The nanobody covered a largely helical surface of a DUF4142 domain-containing protein from Bacteroidales, where acidic side chains lie among small polar and hydrophobic ones. All structures and effects on binding are a model's computed estimates, not measurements.

Target sequence: MKKLLLSLLTVSLILTSCGGTSPVKFNDTIVEANETISHVSDSYTETLSAAIASGSYESIAAATDSALVKIDAELDIVKALEAPKGAEEFKNAALKTYQDLRAIVEAGRKFTTLTEESSDEEFDKISDEYDAKMDAYNASFEQLVNTQKAYAKGAGYELK

Starting nanobody: QVQLVESGGGLVQAGGSLRLSCAASRRTSIFQTMAWFRQAPGKEREFVAKIESDGDSTTYGDSVKGRFTISRDKGKNTVYLQMDSLKPEDTAVYYCAATFAFLDSVPESKFYYWGQGTQVTVSS

Co-folded model of the target and the binder:
Amino acid sequence: MKKLLLSLLTVSLILTSCGGTSPVKFNDTIVEANETISHVSDSYTETLSAAIASGSYESIAAATDSALVKIDAELDIVKALEAPKGAEEFKNAALKTYQDLRAIVEAGRKFTTLTEESSDEEFDKISDEYDAKMDAYNASFEQLVNTQKAYAKGAGYELK
Amino acid sequence: QVQLVESGGGLVQAGGSLRLSCAASRRTSIFQTMAWFRQAPGKEREFVAKIESDGDSTTYGDSVKGRFTISRDKGKNTVYLQMDSLKPEDTAVYYCAATFAFLDSVPESKFYYWGQGTQVTVSS
């Protein structure tokens, strides 16, 4: 997983936020959610990689269900957050990123439809869909990092 | 089945250069991580370099940093290793490895695809 989302480890001694709630608490909640999401994506993509390499997909159904539960829990946490002033794009980018990981996991489930009788074309079709979802996730994650930087700059924080 | 195929190995004198290539044998999903490992006679296999699918995120083993360059076209399943300032201790079989998983580290057990290796021999 690209782990570019930084915690606010260095906080300016002077907060410049006006009229806002706790910007550090908001950022830290999203960073914690992103760490959970990163562990889920690492575990799932490792399981899928082993399955594709072996041609044996039994573990994918259970791994998919477990990943979805964890992703949906983090989506609920972030949805419930009240975005402080200037943080709406940062919150929305986190939601989009986690939704795109959800789409990767659902695309990965489709490998379980393959059998020894499945054609290379059937495998390629599932692989192409998976790659498309991976591309969307990578783009969303890059945007998430950018919106965190913009939020931190506008709120007077330093990212580490 | 997808196989990784290395090429570009050979015999070279110390101080020389070689460029290794590795590609998947057929179309498959884009590997998130591609890497090079090497194994010298009588030694454990060691990490050389890795590159992510973005084509820019690289990591090198300490023994090759500054002399070797891994490269990859963004979103492609072909990886290269430019080896400059070669030393006799670089003599080894070089293996290409790949995975669809995202990796923070380079444990061998996380790479599920391996080539058969290409011999690099550096003479004095």

Residues are numbered sequentially along each chain, without antibody-specific numbering. The nanobody's CDR1 lay along target D124 to M134, while CDR3 covered target T45 to A53 and reached the N-terminus. The starting design served as the initial lead, and each mutant was made from and compared with the current lead.

R27Y, in CDR1, came out behind in the prediction. The arginine had formed a salt bridge with target D128, and the mutant could not be placed reliably. A neutral tyrosine probably suited this acidic patch less well.

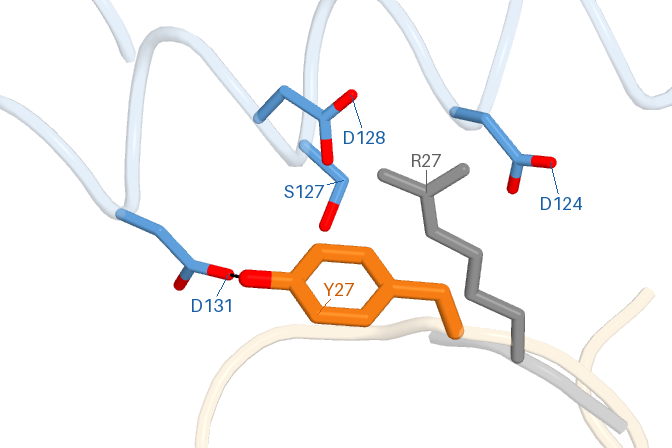
R27Y near target D124, S127, D128 and D131, with the old side chain gray, the new one orange and target residues blue. In every panel, a dashed line is a polar contact in that particular model; the text follows the consensus of the predictions, so the two can differ.

With R26F/F102Y/D104T, the modelled interaction got weaker, and the binding mode was uncertain. Binder R26 and D104 had formed salt bridges with target D124 and K3, respectively, and F102 had rested against target T45 and M134. Losing the charges may have mattered, but the mutations were not separated.

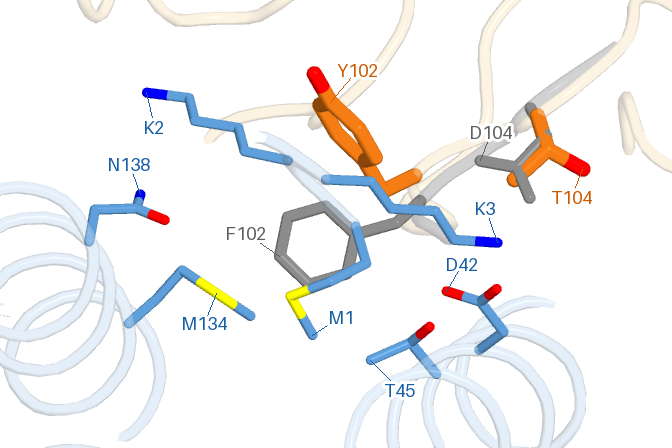
F102Y and D104T, overlaid on the earlier pose, near target K3, T45 and M134.

F102W, in CDR3, came out ahead in the prediction and became the current lead. The larger ring left target T45 and M134 for M1 and K2, while binder A101 lost contact with target E46. The broad indole plausibly offered a good surface for those long N-terminal side chains.

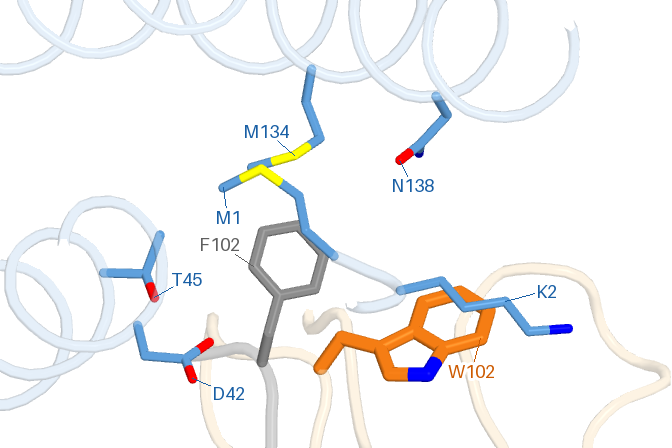
F102W with target M1, K2, T45 and M134.

R27F/T28F/A101W made the modelled interaction much weaker, leaving no dependable structure. Binder R27 had contacted target D124 and paired with D128, T28 had grazed target I52, F123 and S127, and A101 had sat against target T45. Lost charge, added bulk or both could have been responsible.

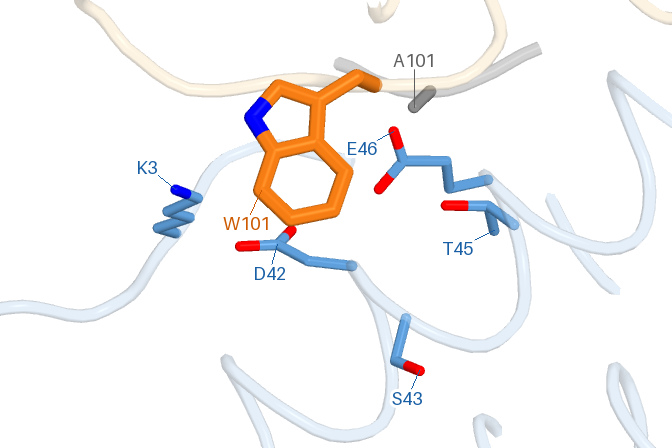
A101W, overlaid on the earlier pose, near target D42, T45 and E46.

S109P fell far behind in the prediction, and its placement was uncertain. This CDR3 serine had made no consistent target contact, so contacts did not explain the result. Proline restricts the backbone and may have distorted the loop.

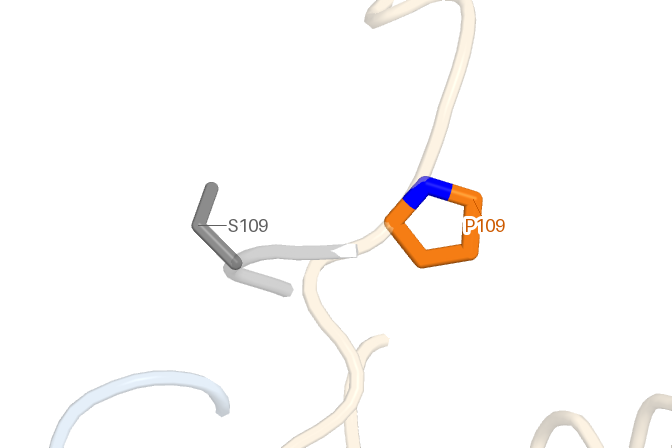
S109P, overlaid on the earlier pose, with no target residue close enough to draw.

I30L weakened the modelled interaction. The isoleucine had lain against target D131 and hydrogen-bonded to it through the backbone, whereas leucine contacted target F111, S127 and Y130. Binder S29 lost its hydrogen bond to target S127 and settled against D131, and binder F100 gained contact with target L48. The new hydrophobic contacts apparently did not repay the lost hydrogen bonds.

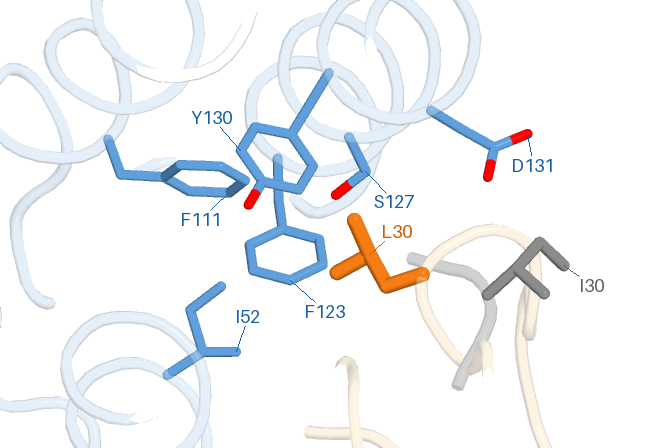
I30L with target F111, S127, Y130 and D131.

For D104V, the modelled interaction was much weaker and the complex poorly defined. The CDR3 aspartate had lain against target K3, and a hydrophobic valine was presumably a poorer neighbor for that lysine.

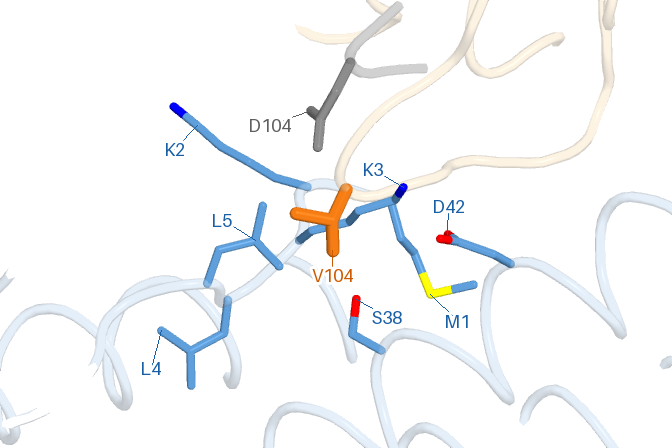
D104V, overlaid on the earlier pose, near target M1, K2 and K3.

W102E also came out far behind in the prediction, without a trustworthy pose. Tryptophan had covered target M1 and K2. Although glutamate could in principle pair with a lysine, the result suggested that ring surface mattered more here.

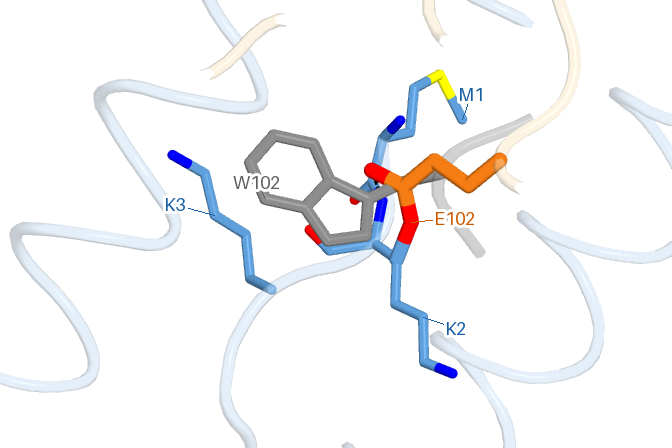
W102E with target M1, K2 and K3.

F100S greatly weakened the modelled interaction, and the nanobody had no settled position. This CDR3 phenylalanine had pressed against target S49 and I52, with a backbone hydrogen bond to S49. Serine was probably too small and polar to cover that part of the helix.

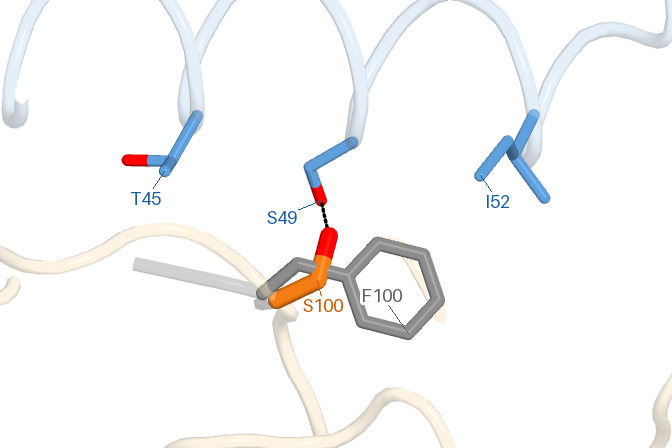
F100S with target T45, S49 and I52.

The prediction put S29Y/Y112H/Y113E far behind, with no reliable complex. Binder S29 had hydrogen-bonded to target S127. In CDR3, Y112 had hydrogen-bonded to target E46 and covered E46, S49 and A50, while Y113 had rested on target A53 and bonded to its backbone. Both loops changed, so no single mutation could be blamed.

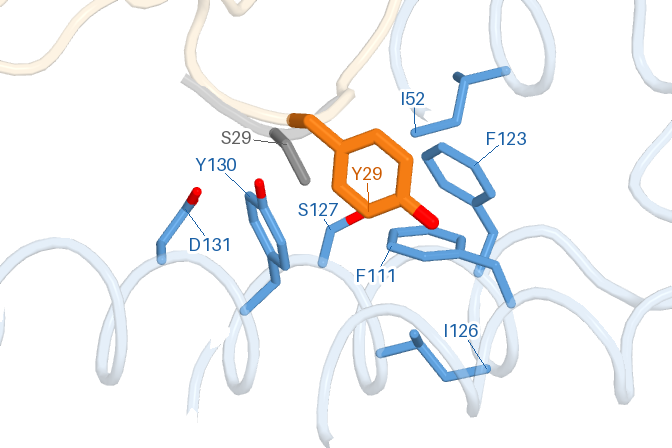
S29Y, overlaid on the earlier pose, near target F123, S127 and Y130.

D104N left the modelled interaction much weaker and the pose in doubt. Asparagine nearly matches the shape of the aspartate that had contacted target K3 but lacks its charge. Together with D104V, this pointed to a role for the negative charge.

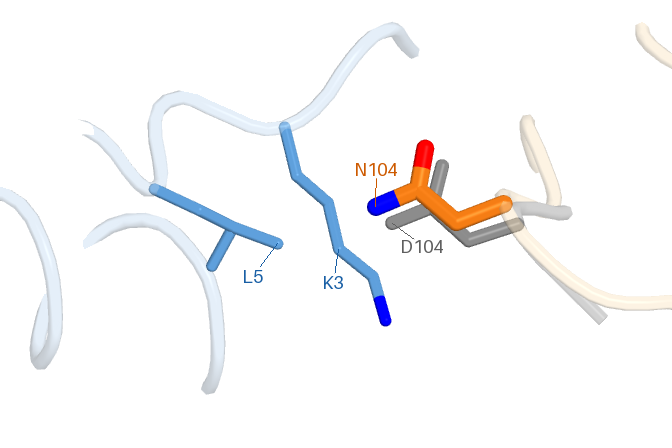
D104N, overlaid on the earlier pose, near target K3 and L5.

S29T strengthened the modelled interaction and was carried forward with F102W as the current lead. Threonine kept the hydrogen bond to target S127 and added contact with Y130, probably through its extra methyl group. Binder D104 no longer touched target K3, so that particular contact appeared dispensable.

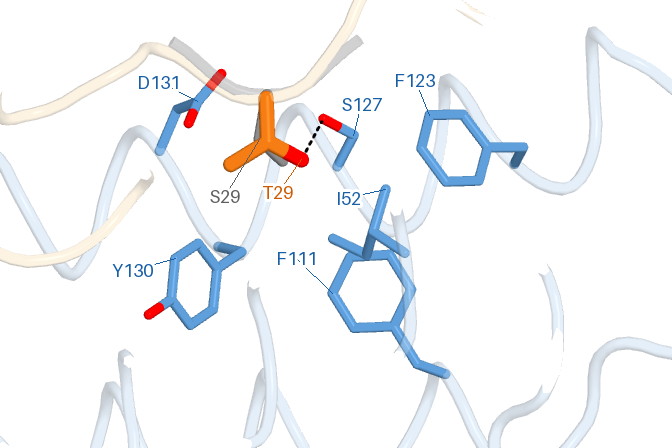
S29T with target F123, S127, Y130 and D131.

I30V/F100P/Y113E came out far behind in the prediction. Binder V30 preserved the contacts with target D131, but P100 lay against target T45 and S49, losing I52 and the backbone hydrogen bond to S49. Binder E113 only skimmed target S49 and A53, without the tyrosine's hydrogen bond. The nanobody shifted, and its R26, R27 and T29 lost their polar links to target D124, D128 and S127, respectively.

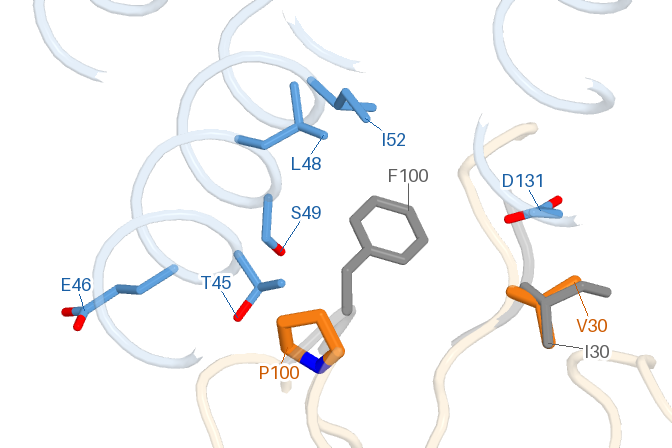
F100P and I30V with target T45, S49, I52 and D131.

I30V alone left the modelled interaction essentially unchanged and was not kept. Valine retained both the packing and the backbone hydrogen bond with target D131. Like isoleucine, and unlike leucine, it branches at the β-carbon, which may have preserved the loop's shape. This implicated the CDR3 mutations in the preceding mutant.

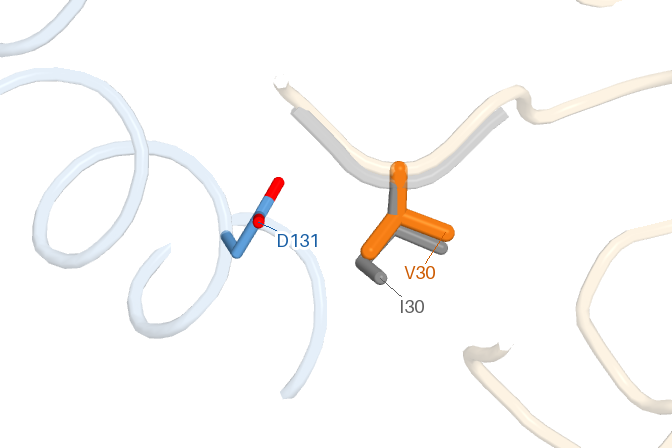
I30V with target D131.

With D56G, in CDR2, the mutant came out behind in the prediction. Neither residue contacted the target consistently, so the interface offered no explanation, though glycine may have loosened the loop.

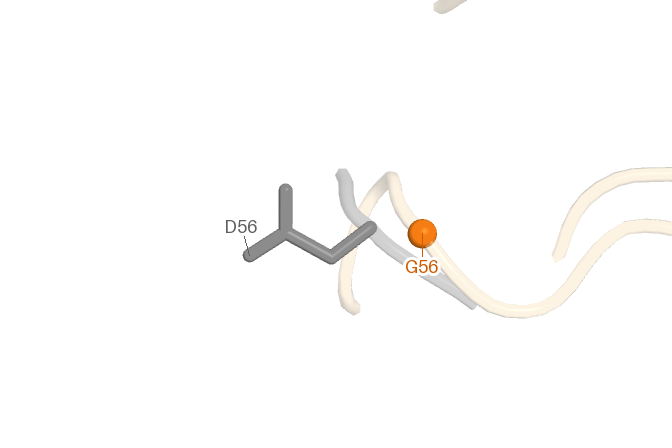
D56G, with no target residue close enough to draw.

D54E, in CDR2, made the modelled interaction much weaker. Aspartate had lacked a stable target partner, whereas the longer glutamate touched and hydrogen-bonded to target N138. That gain did not account for the decline.

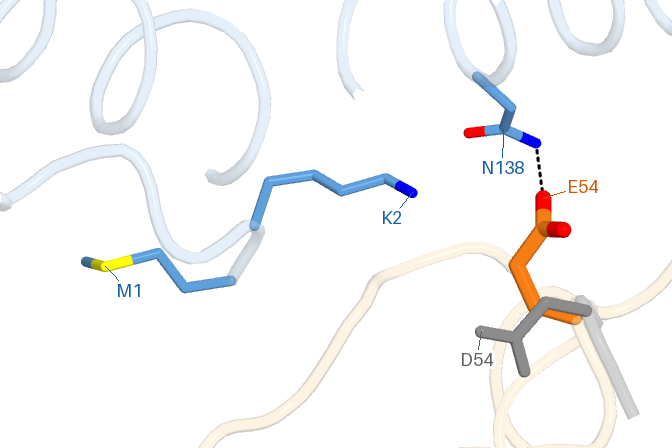
D54E with target M1, K2 and N138.

E52F drew level with the current lead in the prediction and was not adopted. Neither side chain at this CDR2 position engaged the target steadily, consistent with its tolerance of very different chemistry.

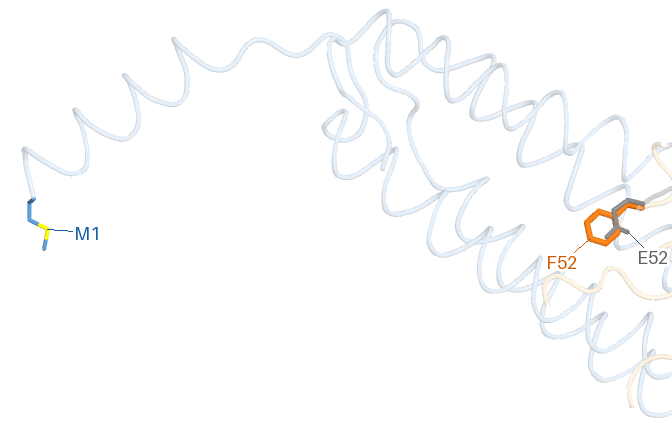
E52F with target M1.

E52F/F100L/Y112H came out far ahead in the prediction and became the current lead. Binder F52 still had no lasting target contact. Binder L100 kept the contacts with target S49 and I52, including the backbone hydrogen bond, and also reached L48, suggesting a good fit for its branched side chain. Binder H112 still covered target E46, S49 and A50 but hydrogen-bonded to S49 instead of E46, and binder R27 gained a salt bridge with target D124. Since E52F alone had been neutral, the gain probably involved one or both CDR3 mutations, neither of which was tested alone.

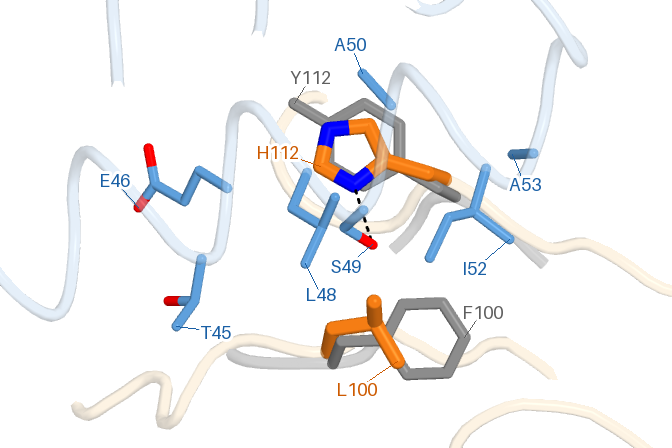
Y112H and F100L with target E46, L48, S49, A50 and I52.

The best design overall was therefore S29T/E52F/F100L/F102W/Y112H. Its interface was confidently modelled, and it came out far ahead of the starting nanobody in the prediction.

Final nanobody: QVQLVESGGGLVQAGGSLRLSCAASRRTTIFQTMAWFRQAPGKEREFVAKIFSDGDSTTYGDSVKGRFTISRDKGKNTVYLQMDSLKPEDTAVYYCAATLAWLDSVPESKFHYWGQGTQVTVSS

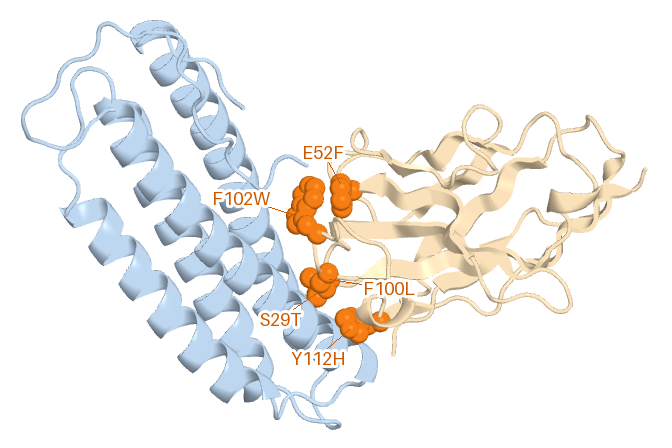
The final complex, with the target pale blue, the nanobody pale orange and side chains differing from the start as orange spheres.

For this target, the predictions favored a CDR1 with arginines at 26 and 27 facing target D124 and D128, threonine at 29 between target S127 and Y130, and isoleucine or valine at 30 against target D131. In CDR3, they favored a sizeable hydrophobic residue at 100 over target L48, S49 and I52, tryptophan at 102 against target M1, and aspartate at 104. The best design also placed binder K110 opposite target E46, H112 over target S49 and Y113 on target A53, although these positions were never varied singly.

The predictions disfavored tyrosine at binder position 27, leucine at 30, serine at 100, glutamate at 102 and neutral replacements at 104. They also disfavored D54E, D56G and S109P, so positions without a regular target contact could not be assumed safe to change.